The target is a bacterial putative restriction endonuclease domain-containing protein.

Target sequence: MKWADVIADKSLRNLPYKIELDRYGNILMSPAGNRRGRLQVRIASLLERSLGNEAISECSIDTPEGVKVADAAWCSPEFLHRHGYETPYPSAPEICVEIRSPSHSEEETRFKVGLYFEQGAKEVWIVLETGSVRFCGPEGERSESIFRVDPRPELRHGRQER

Starting binder sequence: MAKDYKLTIEQKKIENDNGVIAELKLKIELENGEEYRQKLTLLDADPSAEELEKIARKIAKPIFKALEKQFEK

All structures and outcomes here come from computed predictions, not from measurements of binding.

Trial 1 takes the starting binder as the template and changes L to F at position 40, K to R at position 58 and I to L at position 59. L40, on the binder's third strand, touches target I27; on its helix, K58 meets target L15 and I59 meets target L12 and I27. The variant ranks far worse, and the model cannot place it reliably. Reshaping these side chains may spoil a close fit, even though their chemical character is preserved.

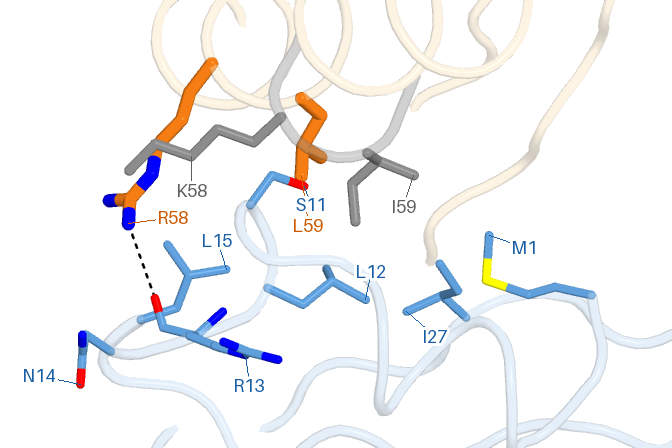
K to R at position 58 and I to L at position 59 near target L12, L15 and I27, with old side chains gray, new ones orange and target residues blue. Here and below, any dashes link polar atoms that lie close in one sampled model; the text follows the consensus of the predictions, so the two can differ.

Trial 2 changes P to R at position 47, K to N at position 58 and I to T at position 63. The loop residue P47 grazes target Y17, while K58 and I63 rest on target L15 and M1, respectively. By the model, binding becomes far less likely. No dependable pose emerges, perhaps because the shorter, polar helix residues offer less nonpolar surface.

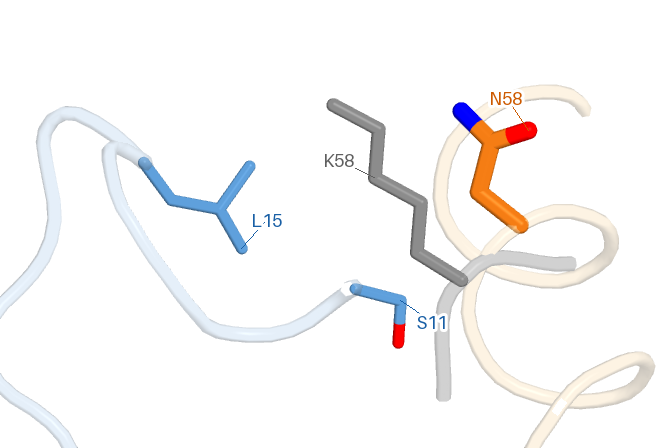
K to N at position 58, beside target S11 and L15.

Trial 3 changes L to E at position 40 and T to S at position 41. L40 lies against target I27, and T41 pairs its backbone with target I27 and M29. The modelled interaction gets much weaker, leaving the placement uncertain. Burying a carboxylate against isoleucine would be costly, and serine favors a strand less than threonine does.

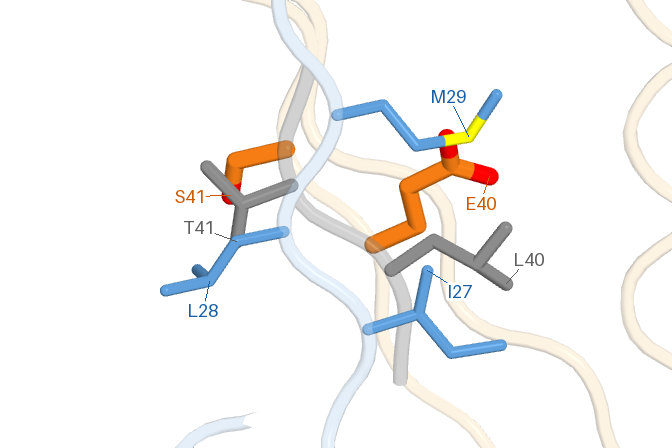
L to E at position 40 and T to S at position 41, laid onto the template's pose by target I27, L28 and M29.

Trial 4 changes Q to Y at position 38 and K to I at position 58. Q38 hydrogen-bonds to the backbone of target M1 and G25 and touches target I27; K58 touches target L15. This design ranks worse. In a shifted pose, Y38 bonds to target D9 and touches L12, while I58 meets target N14 and L15. Binder K39 loses its backbone pairing with target I27, a loss the new contacts may not repay.

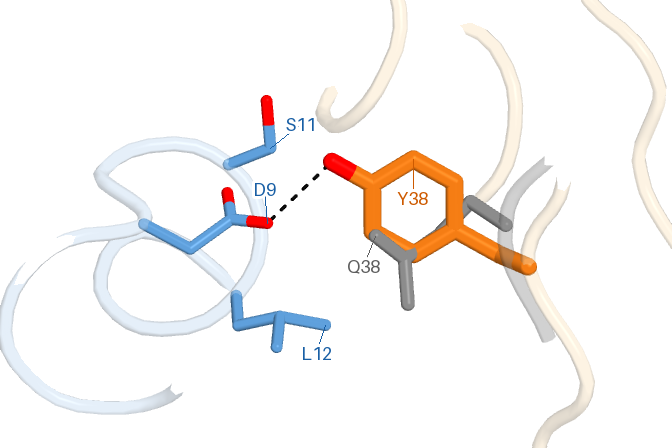
Q to Y at position 38 near target D9, S11 and L12, with the old binder laid onto the new pose.

Trial 5 changes I to L at position 55 and A to Y at position 66, both helical. I55 nestles among target L15, Y17 and M29, whereas A66 scarcely reaches target D5. The pair is predicted to destabilize the complex. L55 loses target Y17, Y66 finds no lasting partner, and binder Y36, Q38 and D44 lose hydrogen bonds. Leucine's branching may suit this patch less well.

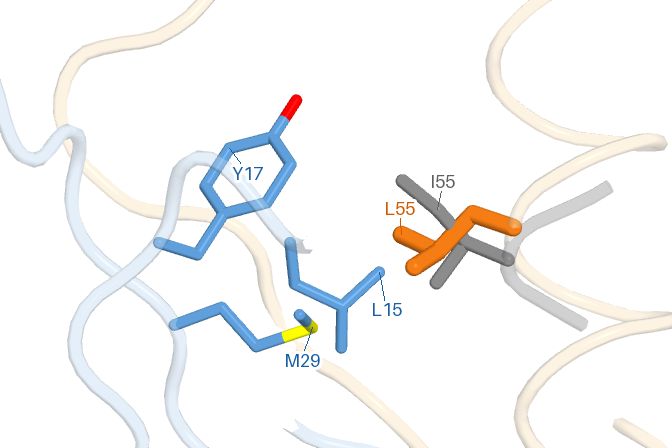
I to L at position 55, among target L15, Y17 and M29.

Trial 6 changes L to N at position 40 and A to M at position 45. L40 contacts target I27, and the loop residue A45 brushes target Y17 and P31. The result ranks far worse and has no trustworthy pose. A polar amide on a nonpolar patch is a plausible cause, as is crowding by methionine.

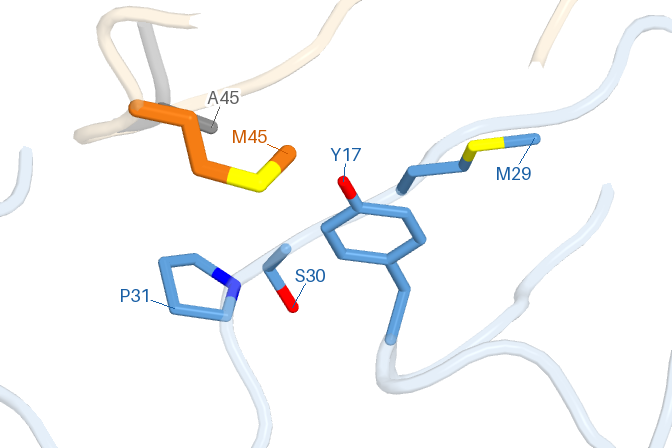
A to M at position 45, near target Y17 and P31.

Trial 7 changes Q to M at position 38 and A to D at position 45. Q38 bonds to the backbone of target M1 and G25, while A45 lightly touches target Y17 and P31. Predicted binding weakens sharply, and the complex cannot be modelled with confidence. Methionine cannot reproduce the amide's hydrogen bonds, and aspartate may be unwelcome beside these rings.

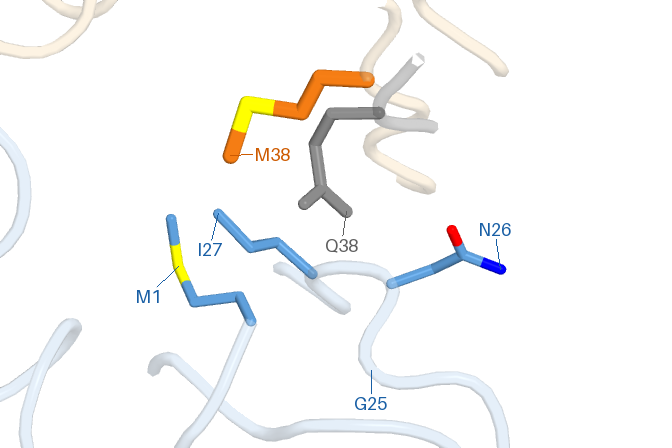
Q to M at position 38, near target M1, G25 and I27.

Trial 8 changes Q to H at position 38 and K to S at position 58, replacing the partner of target M1, G25 and I27 and that of target L15. The variant is far less likely to bind, by the model. H38 bonds to the backbone of target I27 instead, S58 hardly reaches target L15, and binder L42 leaves target M29. Thinner nonpolar packing probably contributes.

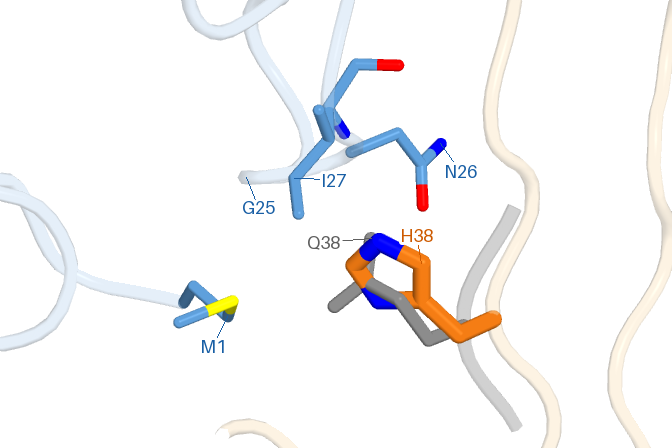
Q to H at position 38, beside target N26 and I27.

Trial 9 changes I to K at position 21, on the second strand, and K to Q at position 73, the C-terminus. Neither original residue steadily touches the target. The ranking is essentially unchanged, and the template stays. K21 only skims target E108, probably too loosely to matter, while binder D44 trades bonds to target S101 and S103 for bonding to H104.

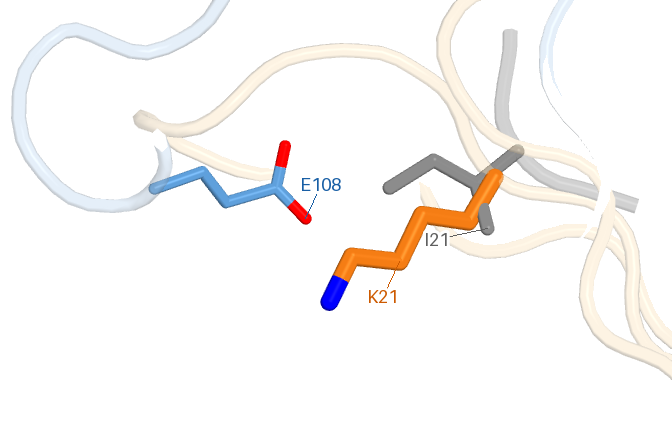
I to K at position 21, with target E108.

Trial 10 changes L to F at position 43 and A to K at position 66. L43 pairs its backbone with target M29, and A66 just grazes target D5. The modelled interaction gets stronger, and this design becomes the template. F43 keeps the pairing and adds contact with target L28 and H104, while K66 forms a salt bridge with target D5. Either addition could outweigh the hydrogen bonds lost at target M1.

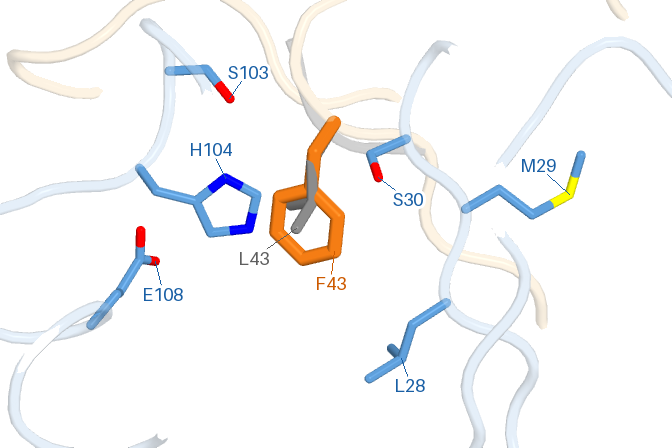
L to F at position 43, near target L28, M29 and H104.

Trial 11 changes T to I at position 41 and D to H at position 44. T41 pairs with the backbone of target I27 and M29; the loop residue D44 touches target P31 and bonds to S101 and S103. The variant ranks better, so both mutations carry forward. I41 adds packing against target L28, and H44 lies against target H104 while bonding to E108. Isoleucine keeps threonine's strand-favoring branch with more nonpolar surface, though the histidine could equally explain the gain.

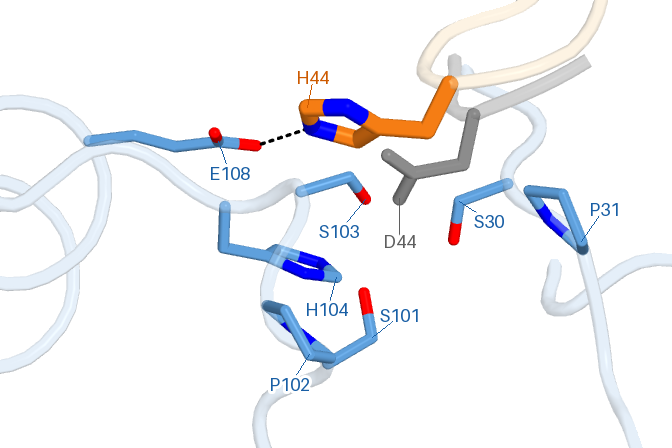
D to H at position 44, near target S103, H104 and E108.

Trial 12 changes F to I at position 43, A to R at position 45 and E to Y at position 51. F43 covers target L28, A45 now touches target P31, and helical E51 has no steady partner. Together they are predicted to destabilize the complex. I43 meets target S30 and P31 instead, R45 makes no lasting contact, and binder H44 loses its bond to target E108. These losses apparently outweigh a new bond from Y51 to target Y17.

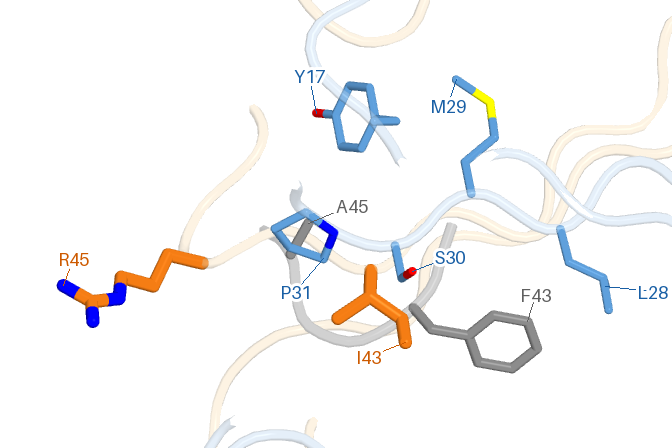
F to I at position 43 and A to R at position 45, near target L28, S30 and P31.

Trial 13 changes Q to R at position 38 and H to I at position 44. Q38 touches target M1 and I27 and bonds to G25; H44 engages target H104 and E108. The design ranks far worse, with no credible placement. Arginine may be too long for its site, and isoleucine's side chain cannot hydrogen-bond.

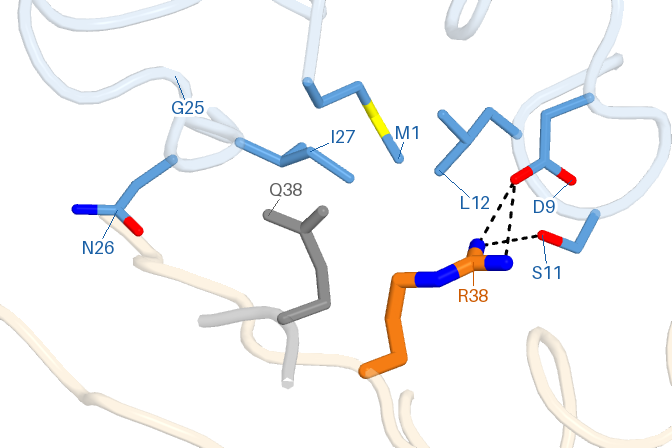
Q to R at position 38, near target M1, G25 and I27.

Trial 14 changes N to R at position 18, L to F at position 40 and I to V at position 55. The loop residue N18 brushes target S105, L40 covers target I27 and M29, and I55 touches target L15. The modelled interaction gets much weaker. R18 forms a salt bridge with target E108, which loses its bond to binder H44, and V55 meets target Y17. F40 reaches target L12 as binder I59 loses it, suggesting that the ring displaces existing packing.

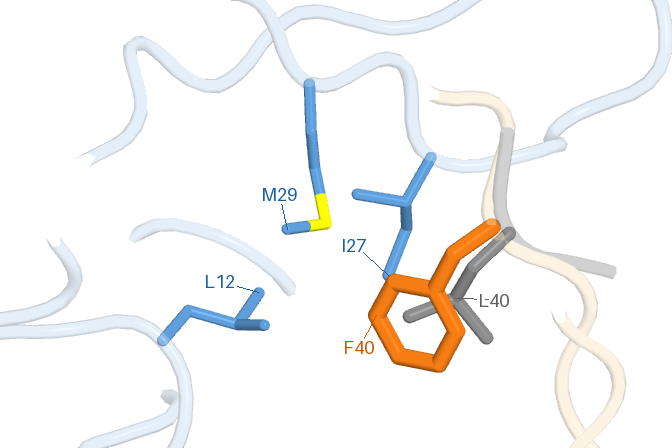
L to F at position 40, among target L12, I27 and M29.

Trial 15 changes K to Y at position 39, E to G at position 51 and I to L at position 55. K39 touches target N26 and pairs with I27, E51 lacks a steady partner, and I55 meets target L15. By the model, binding is less likely. Y39 keeps the same contacts, G51 has none and L55 adds target M29, so contacts do not explain the decline. Glycine may loosen the helix.

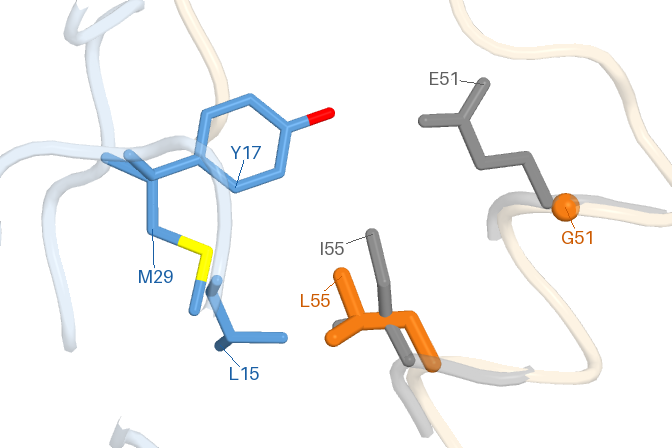
I to L at position 55 and E to G at position 51, with target L15, Y17 and M29.

Trial 16 changes L to I at position 40, H to Y at position 44 and P to V at position 62. L40 touches target I27 and M29, H44 engages target H104 and E108, and P62 rests on target D9. The mutations are predicted to stabilize the complex and enter the template. I40 and Y44 keep the same partners, while V62 spans target M1, D5, D9 and L12. Broader packing and removal of a helical proline are plausible reasons, though neither is isolated.

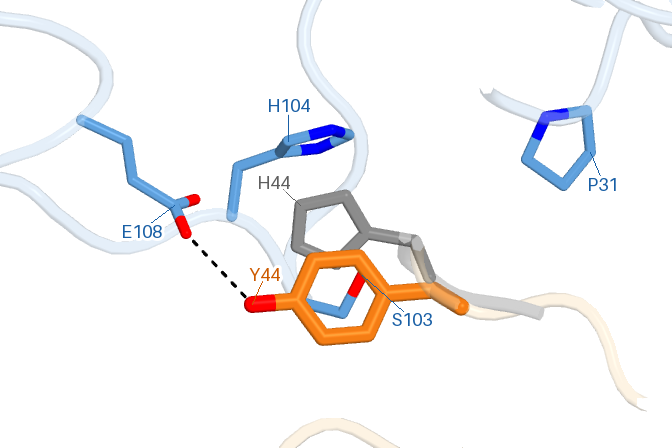
H to Y at position 44, beside target H104 and E108.

Trial 17 changes N to L at position 18 and I to F at position 55. In this template N18 touches target S103, and I55 sits against target Y17 and M29. The variant ranks far worse. L18 moves to target S105, F55 touches only target L15, and binder V62 loses target M1. The ring may be too bulky to sit where isoleucine does.

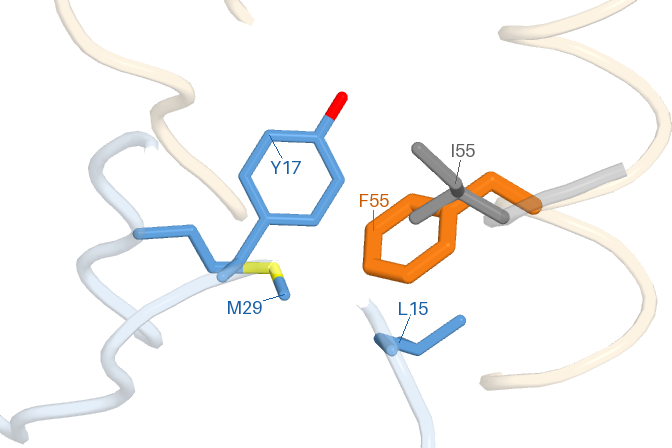
I to F at position 55, with target L15, Y17 and M29.

Trial 18 changes Y to H at position 44 and I to A at position 63. Y44 engages target H104 and E108, and I63 leans on target M1. Predicted binding holds about level, and the template is retained. H44 keeps those partners, while A63 scarcely reaches target M1. Unless the effects cancel, either ring serves at 44 and bulk at 63 matters little.

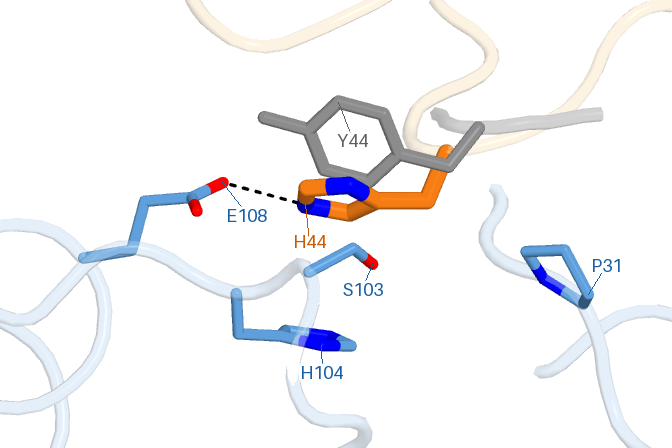
Y to H at position 44, beside target H104 and E108.

Trial 19 changes K to N at position 39 and K to R at position 69. K39 touches target N26 and pairs with I27; helical K69 makes no steady contact. The design ranks about the same, and neither mutation is kept. N39 preserves the contacts, probably because strand pairing depends on the backbone, and R69 remains unengaged.

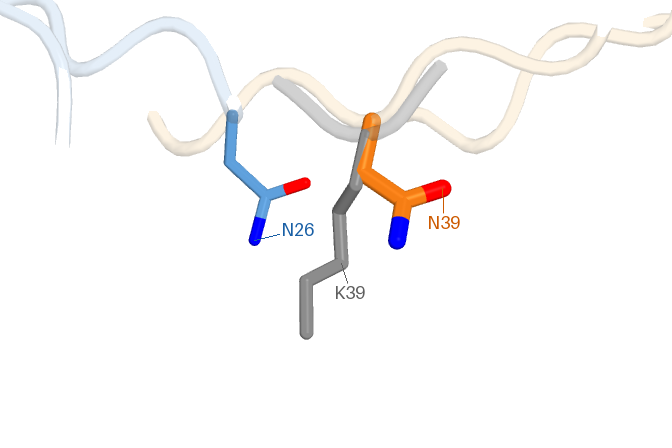
K to N at position 39, beside target N26.

The best design overall comes from trial 16. It carries I40, I41, F43, Y44, V62 and K66, has a confidently predicted interface and ranks far better than the start.

Final binder sequence: MAKDYKLTIEQKKIENDNGVIAELKLKIELENGEEYRQKIILFYADPSAEELEKIARKIAKVIFKKLEKQFEK

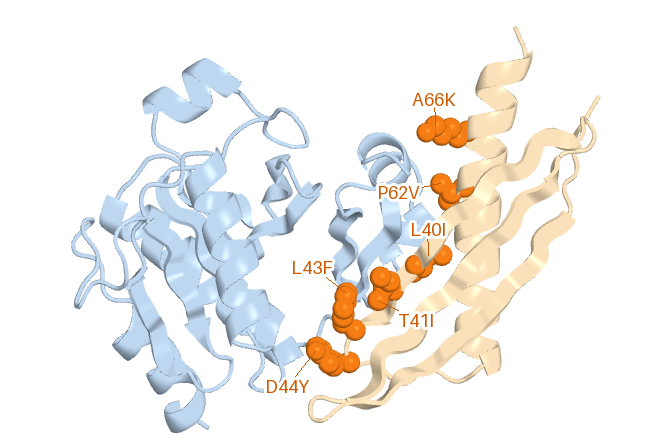
The final complex, with the target pale blue, the binder pale orange and side chains that differ from the start as orange spheres.

The predictions favor a binder strand whose positions 39, 41 and 43 pair with the backbone of target I27 and M29. Isoleucine at 41 and phenylalanine at 43 cover target L28. Aliphatic residues at 40, 42, 55 and 59 meet the nonpolar patch of target Y17, I27 and M29, with leucine or isoleucine at 40 and isoleucine at 55 in the preferred designs.

Around this core, the predictions favor glutamine at 38 to bond to the target backbone, and histidine or tyrosine at 44 for target H104 and E108. Along the helix they favor lysine at 58 against target L15, valine at 62 near target M1 and L12, and lysines at 65 and 66 opposite target D9 and D5.

They disfavor designs that put polar or aromatic residues at 40, enlarge A45, or replace binder Q38, I55 or K58. Because every trial combines mutations, these preferences at individual positions remain inferences.